# Shaping a minibinder against a glutamine amidotransferase domain

The target was a glutamine amidotransferase domain-containing protein from Terriglobia, possibly a single domain of it. Its site combined a strand available for backbone pairing with surrounding helices and loops, where hydrophobic side chains sat among charged ones.

Target sequence: MGGPMSANDDADYIRRELRLISEFVEAGKPVLGICLGSQLIAKAAGARVYRNAVKEIGWAHLHWTEAGRRDPLFTGLHQPENVFHWHGETFDLPAGADWLAYSDSCRHQAFRLGNVYGLQFHLEVTPAMIKDWLGQEVNRPDVSDLAAPVDPDLDALRLCEIAETVFGRWTKLLESASRSGTPAA

Starting 65-residue minibinder: MDYEEFLKEFLELHEKDPGGLVLMADGDKVYVIKFKNGEYIRIYEVPKDKVLDILLEMYKYHEER

The predicted pose of the binder on its target:
């Protein structure tokens, strides 16, 4: 999330989106959310969304947990990967979710709850988008506080490869959507 | 909205907005939800068999720099 939107905003469109996501989560239907989308999914699944200790902006290592390394979306990816981050909020894992990934600045970077995935890091971005986000006026305070400039191209080619892999795998999972996820007692 | 008009609108929106993305599958369709920074959301309903193509077009659309 590179802008002012929050899953906790008191706004009708947020409430409607949370309700729709909640219906899909409860029905066991496949969902994949990225950045703000992952936070909305976590909240719709009953987890808290709150400010992360720091705003995580730029390229940083994403570390897979043991569950992440085995996960159908992420198995075989590098440990770690260098992915793009831009968020000021984070979430608790939904009850029963598998914790899949973390970064040094954000413990909860990815989760799976049955057929539902939440990814805090960005896969859906290109150097042009990153450059544009860095230049937006609403982002100027955060960008001016960075210790070093963000290079939009740093690992963009690898990020594209990761995205092709993950999105391809996710669309294949749509063929076999199942209701799994035994709640932890 | 036909597929080509949808794709153009989605890619233009995605290029300009740093918000997140949500994909929600129901039957033969996927709802693609794009968040516009600070304003509202867009919800697109697309055929399941087109979703991967749409997601990968994001990279082709922005390849020229």
């Amino acid at each position: 999330m590179g802008g002012p939107m929050s899953a906790n905003d008191d706004a009708d469109y947020i409430r409607r989106e949370l309700r729709l996501i909640s219906e899909f989560v409860e029905a066991g239907k496949p969902v994949l959310g990225i950045c703000l989308g992952s936070q909305l999914i976590a909240k719709a699944a009953g987890a808290r969304v709150y400010r992360n200790a720091v705003k995580e902006i730029g390229w940083a290592h994403l570390h897979w947990t043991e569950a992440g390394r085995r996960d159908p979306l992420f198995t075989g990816l590098h440990q770690p990967e260098n992915v793009f981050h831009w968020h000021g909020e984070t979430f608790d894992l939904p009850a029963g979710a598998d914790w899949l990934a973390y970064s040094d600045s954000c413990r909860h970077q990815a989760f799976r709850l049955g057929n539902v995935y939440g990814l805090q890091f960005h896969l859906e971005v290109t150097p042009a988008m990153i450059k544009d986000w860095l230049g937006q006026e609403v982002n100027r305070p955060d960008v001016s506080d960075l210790a070093a400039p963000v290079d939009p191209d740093l690992d963009a080619l690898r990020l594209c490869e990761i995205a092709e892999t993950v999105f391809g795998r996710w669309t294949k999972l749509l063929e076999s959507a199942s209701r799994s996820g035994t709640p932890a007692a | 909205m036909d597929y080509e008009e949808f794709l153009k609108e989605f890619l233009e929106l995605h290029e300009k907005d740093p918000g997140g993305l949500v994909l929600m599958a129901d039957g033969d369709k996927v709802y693609v939800i794009k968040f516009k920074n600070g304003e509202y959301i867009r919800i697109y309903e697309v055929p399941k068999d087109k979703v991967l193509d749409i997601l990968l077009e994001m990279y082709k659309y922005h390849e020229e720099r």

All structures and binding outcomes here were predicted by computer rather than measured. In each trial, a script made replacements in the reference, meaning the best design so far. Replacements always refer to the binder.

## Trial 1: K16L+F35M+Y40M+L55R

Predicted binding was far weaker, so the starting design remained the reference. In the binder's second helix, L55 had rested against target F167, whereas arginine met A163 instead. Loop residue 35 lost target M5 and L40, and position 16 lost its backbone hydrogen bond to target Q136. Position 40 stayed peripheral. Putting a charge in a hydrophobic patch was plausibly costly, though its effect was not isolated.

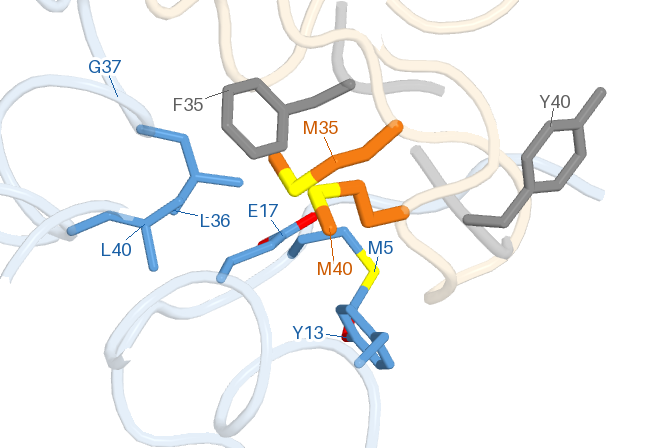
F35M and Y40M near target M5, Y13, E17 and L36, with old side chains gray, new ones orange and target residues blue. The close-ups each come from a single predicted structure, whose polar contacts are dashed; the description keeps to bonds found in a majority of the models.

## Trial 2: N37H

This replacement was predicted to be neutral and was not kept. The loop asparagine only grazed the target, and histidine likewise just brushed its P4 and M5, leaving little to gain or lose.

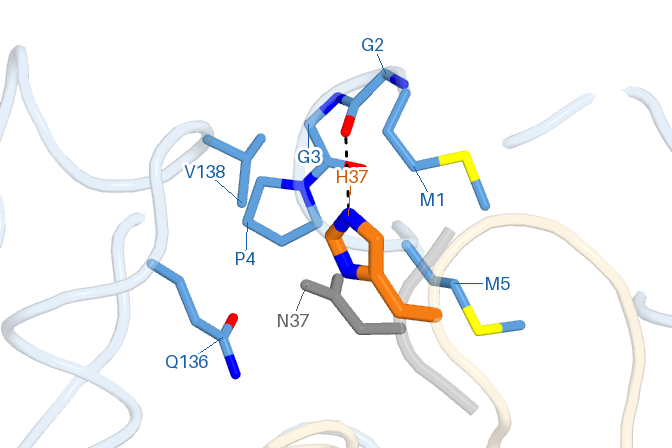
N37H near target G3, P4, M5 and V138.

## Trial 3: K48R

The design ranked about level with the reference, which stayed in place. Arginine preserved this second-helix position's contact with target L174 and added a hydrogen bond to S178. Such bonds compete with water, which may explain why an extra one brought no clear benefit.

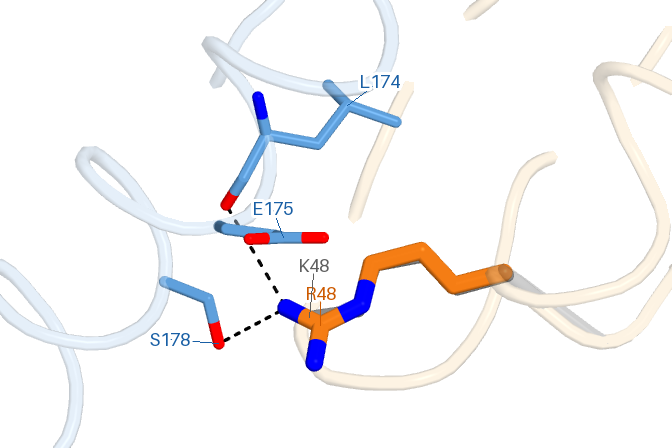
K48R beside target L174, E175 and S178.

## Trial 4: Y59I

Y59I was predicted to stabilize the complex and gave a new reference. Tyrosine, late in the second helix, had hydrogen-bonded to the backbone of target L123 and touched T126, C160 and A163. Isoleucine gave up that bond and T126 but added target E124, E164 and F167. Elsewhere, binder L52 gained target T171, while binder H62 lost its contacts.

A compact, branched hydrophobe apparently fitted here well enough to outweigh a lost hydrogen bond.

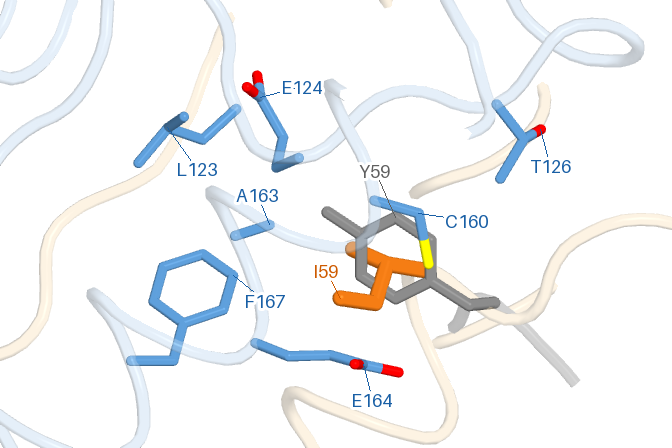
Y59I among target L123, E124, C160, A163 and F167.

## Trial 5: L21I+Y40F+V51I+I59Y

This combination ranked worse and was dropped. Binder positions 21 and 51 held their respective contacts with target I34 and T171, and position 40 had little contact to lose. Tyrosine 59 recovered its bond to target L123 but surrendered E124, E164 and F167. Given trial 4, that reversal was the likeliest cause.

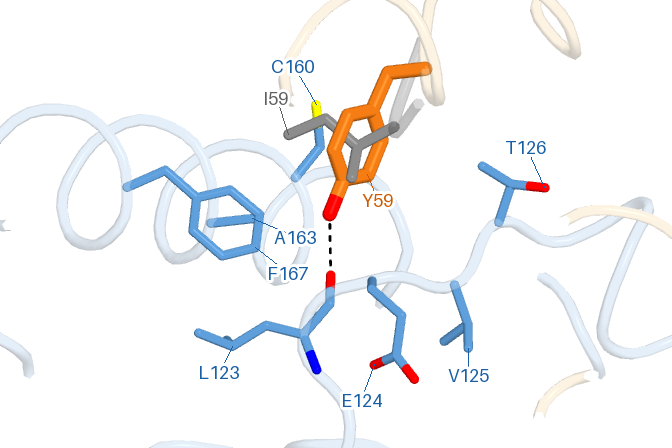
I59Y among target L123, T126, C160, A163 and F167.

## Trial 6: L21V+L23F+A25L+I41P

Together, these replacements were expected to enhance affinity, and all joined I59 in the new reference. Positions 21, 23 and 25 in the binder's first strand kept their backbone pairing with target I34, L32 and P30. F23 now offered an aromatic ring to target W170, and L25 brought more hydrophobic bulk to target P30 and L174, although some packing against I34 and L32 disappeared. In a binder loop, P41 retained target Y13 and E17.

Nearby, binder G19 gained a backbone hydrogen bond to target E124, and binder V22 reached target I21. The strand may have settled more snugly, but no single replacement could be credited.

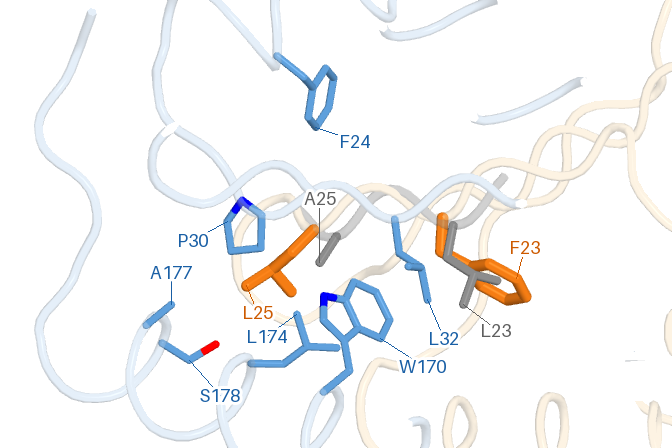
A25L and L23F near target P30, L32, W170 and L174.

## Trial 7: G20L+V21M+I33N+I59M

The set was predicted to be strongly deleterious and was discarded. G20, at the start of the first strand, had paired with the backbone of target I34; leucine lost that bond and leaned on L36. Glycine can adopt backbone shapes that other residues resist, which may have mattered here. In the second strand, N33 traded target I21 for a hydrogen bond to E17. Binder M21 stayed paired, and M59 added target F167.

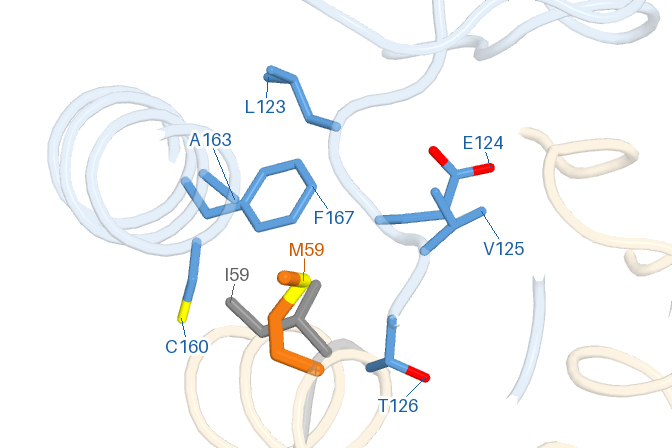
I59M near target E124, A163 and F167.

## Trial 8: E39R

Predicted binding was essentially unchanged, and the reference stood. Both side chains at this loop position made only glancing contact with target Y13, so the charge reversal probably lay too far out to matter.

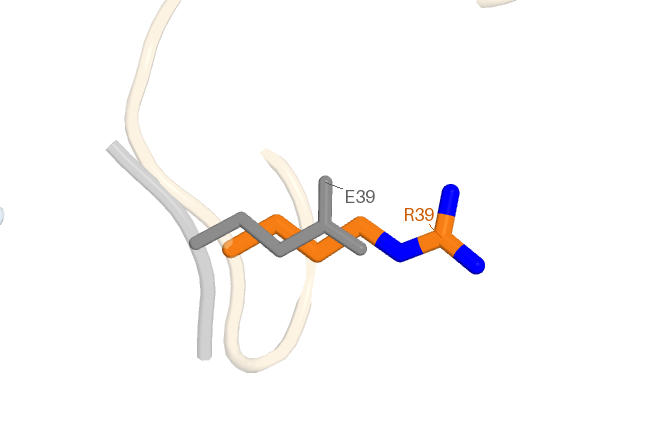
E39R, with no target residue near enough to be drawn.

## Trial 9: G20H+V22E+F23G+F35Y

This variant ranked far worse and was rejected. Binder V22 had nestled against target I21, G37 and I41; glutamate lost both isoleucines and put a negative charge near target E17. Glycine at 23 removed the contact with target W170, and H20 lost the pairing with target I34. H20 and Y35 each hydrogen-bonded to target E17, but this apparently could not offset charge repulsion and lost hydrophobic packing.

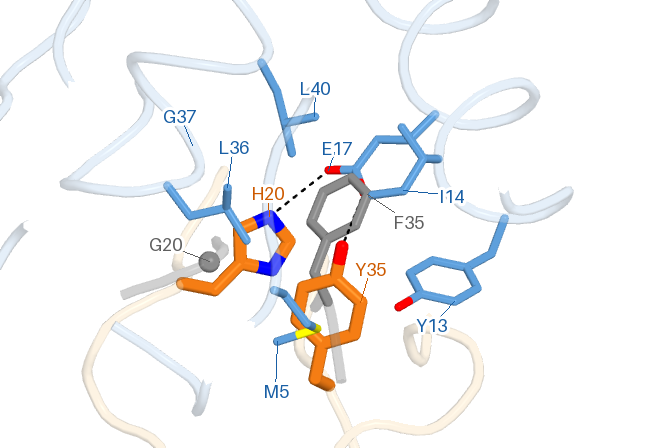
F35Y and G20H near target M5, Y13, E17, L36 and L40.

## Trial 10: Y40E

Y40E was expected to leave affinity about the same and was not adopted. Glutamate lay against target Y13 as tyrosine had, suggesting that this loop position did not need an aromatic ring.

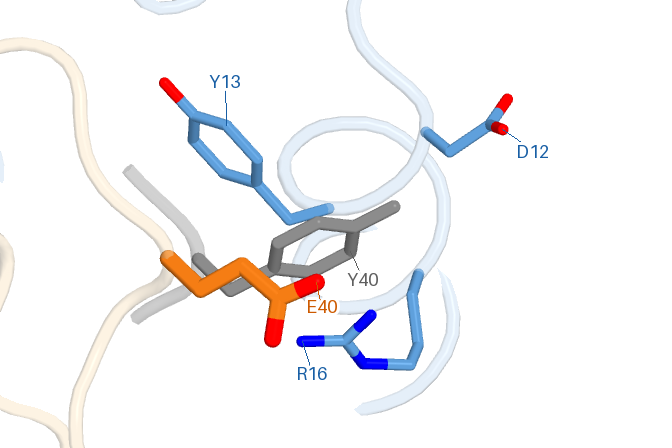
Y40E beside target D12, Y13 and R16.

## Trial 11: K16H+P18I+K48M+L52N

The predicted effect was neutral, leaving the reference as it was. In the first helix, H16 exchanged a hydrogen bond to target W133 for one to D132. Loop residue I18 kept target W133 and gained H122, but lost E124, V125 and M129. In the second helix, M48 retained target L174, while N52 lost target F167.

The bond from binder G19 to target E124 also vanished. Either these losses mattered little or the gains masked them.

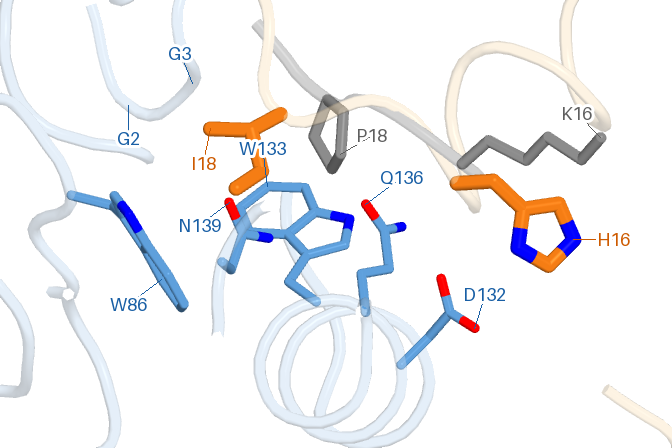
P18I and K16H near target D132, W133 and Q136.

## Trial 12: G38L

The ranking hardly moved, and G38L was not carried forward. This loop glycine had skimmed target Y13, and leucine found no lasting partner, so its added bulk presumably went unused.

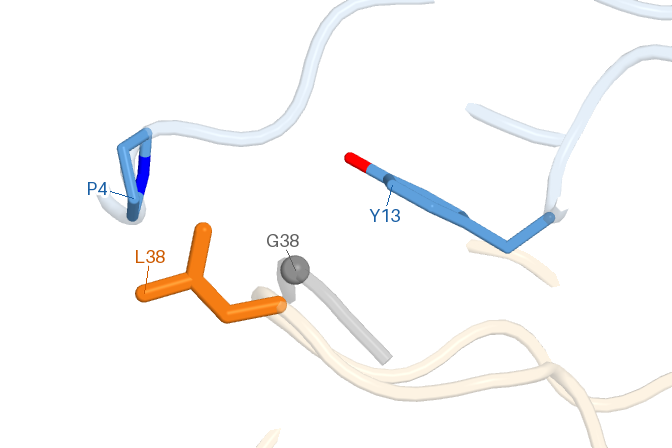
G38L near target P4 and Y13.

## Trial 13: F23Y+D26F+I33V+Y40F

These replacements were predicted to destabilize the complex greatly and were dropped. Y23 still met target W170 and added L32, but carried a polar hydroxyl into hydrophobic surroundings. F26 forfeited the salt bridge to target K29, and the shorter V33 lost target I21 and most of its contact with E17. F40 gained target R16. The hydroxyl and the thinner packing at 33 were plausible, unproven causes.

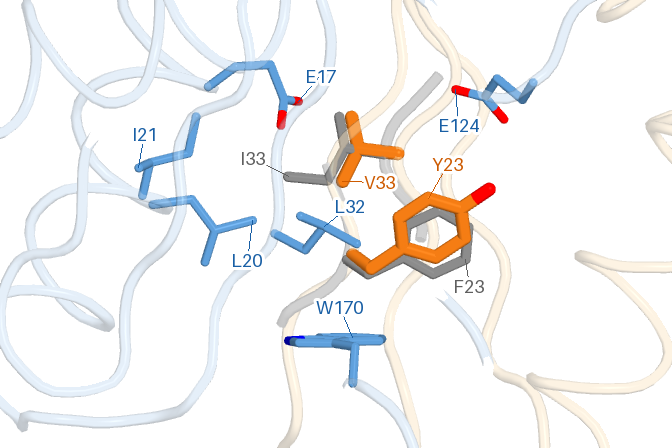
F23Y and I33V near target E17, I21, L32 and W170.

## Trial 14: D26S

D26S was predicted to be neutral, so aspartate stayed. At the end of the first strand, serine maintained contact with target F24 and replaced the salt bridge to K29 with a hydrogen bond. A small polar group seemed sufficient without the charge.

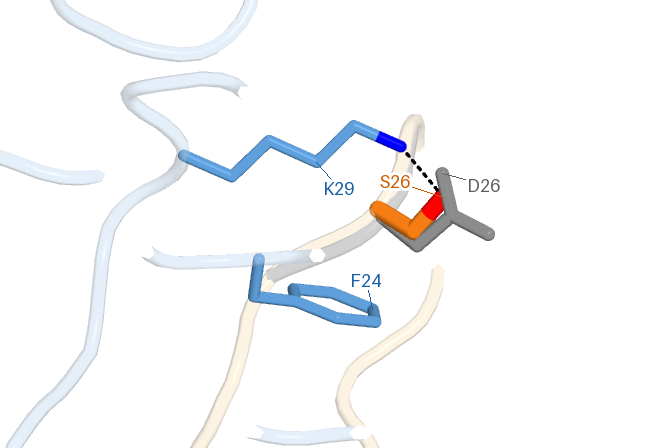
D26S beside target F24 and K29.

## Trial 15: M24L+L25R+P41D+L55I

Predicted binding was weaker, and the reference held. L24 touched the same target residues as methionine, and R25 kept its contacts while adding a hydrogen bond to the backbone of target L174. The likelier liabilities were D41, which placed a negative charge beside target E17, and I55, which no longer reached target W170.

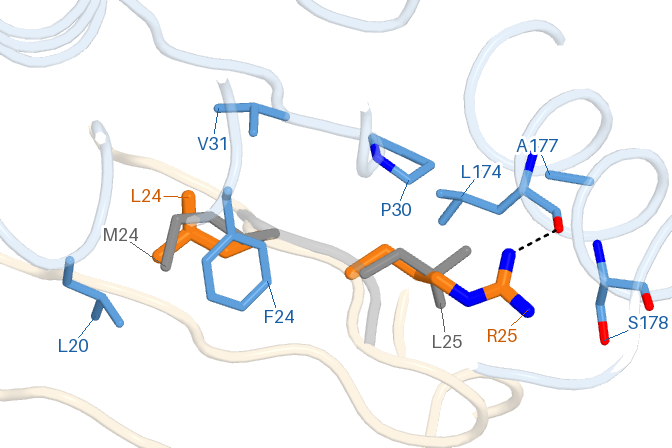
L25R and M24L near target L20, F24, P30, V31 and L174.

## Trial 16: G20D+F23P+L25A+Y40E

This set was expected to reduce affinity sharply and was not kept. D20 hydrogen-bonded to the backbone of target M1, but both binder positions 20 and 21 lost their pairing with target I34. P23 still met target L32 and W170, though proline lacks a backbone NH and generally suits strands poorly. A25 kept its partners, and E40 formed a salt bridge with target R16.

Since Y40E alone had been neutral, the strand replacements were the probable cause.

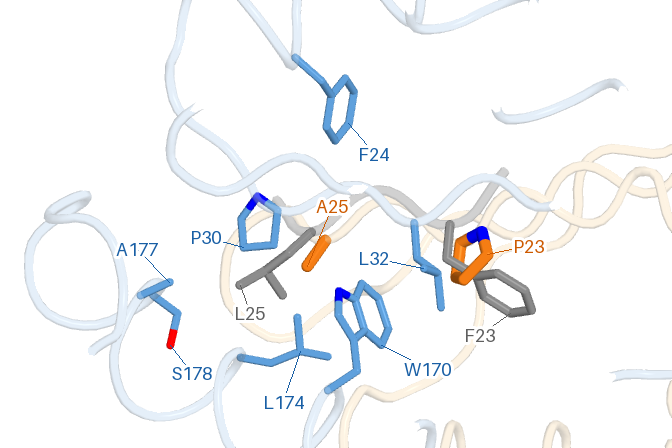
L25A and F23P near target P30, L32, W170 and L174.

## Trial 17: D17N+L25Y+P41L+V51A

The combination ranked worse and was set aside. Shrinking V51 to alanine loosened the second helix's contact with target T171. Y25 kept its partners and added a hydrogen bond to target S178, L41 retained target Y13 and E17, and loop position 17 had little contact before or after. Reduced packing at 51 may have contributed, but the contacts did not single out a cause.

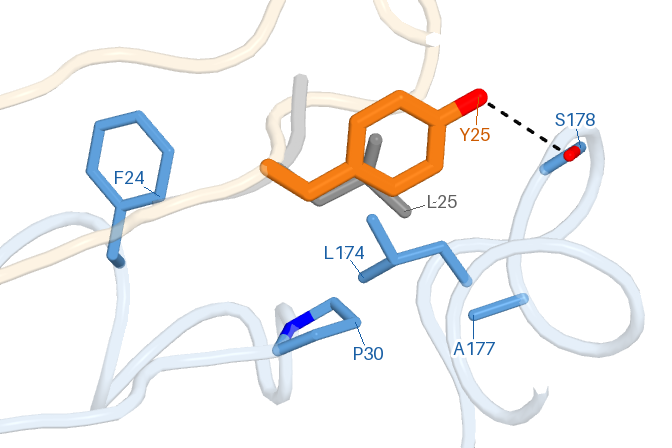
L25Y near target P30, L174, A177 and S178.

## The final design

The best design came from trial 6. It carried L21V+L23F+A25L+I41P+Y59I, ranked far better than the start and had a confidently predicted interface.

Final sequence: MDYEEFLKEFLELHEKDPGGVVFMLDGDKVYVIKFKNGEYPRIYEVPKDKVLDILLEMIKYHEER

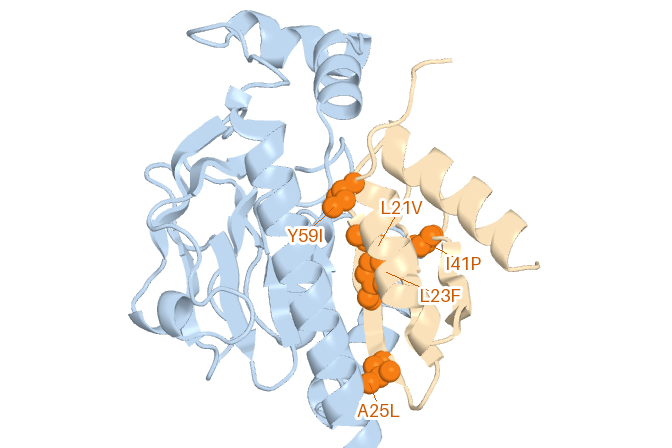
The final complex, with the target pale blue, the binder pale orange and side chains that differ from the start as orange spheres.

## What this target wants from a binder

The predictions favored a binder strand, residues 20 to 25, paired with the backbone of target I34, L32 and P30. It began with glycine and continued with hydrophobic side chains: V22 against target I21 and I41, F23 against target W170, M24 against target L20, F24 and V31, and L25 against target L174. Every set that replaced G20, or put glycine, tyrosine or proline at 23, ranked far worse, although none isolated those changes.

Along the second helix, they favored aliphatic residues: V51 on target T171, L55 on target F167 and W170, and I59 near target E124 and A163. Isoleucine over tyrosine at 59 was the only gain shown by a lone replacement. Binder I33, F35 and P41 supplied nonpolar cover for the target helix around E17, while binder H14 and P18 met target E124 and M129.

Loop positions 37 to 40 tolerated the single replacements tried, and position 26 accepted either aspartate or serine beside target K29. The combined trials suggested avoiding acidic residues at 22 or 41 near target E17, a charge at 55, and smaller side chains at 33 or 51. Overall, the predictions favored intact strand pairing and well-fitted hydrophobic side chains over additional side-chain hydrogen bonds.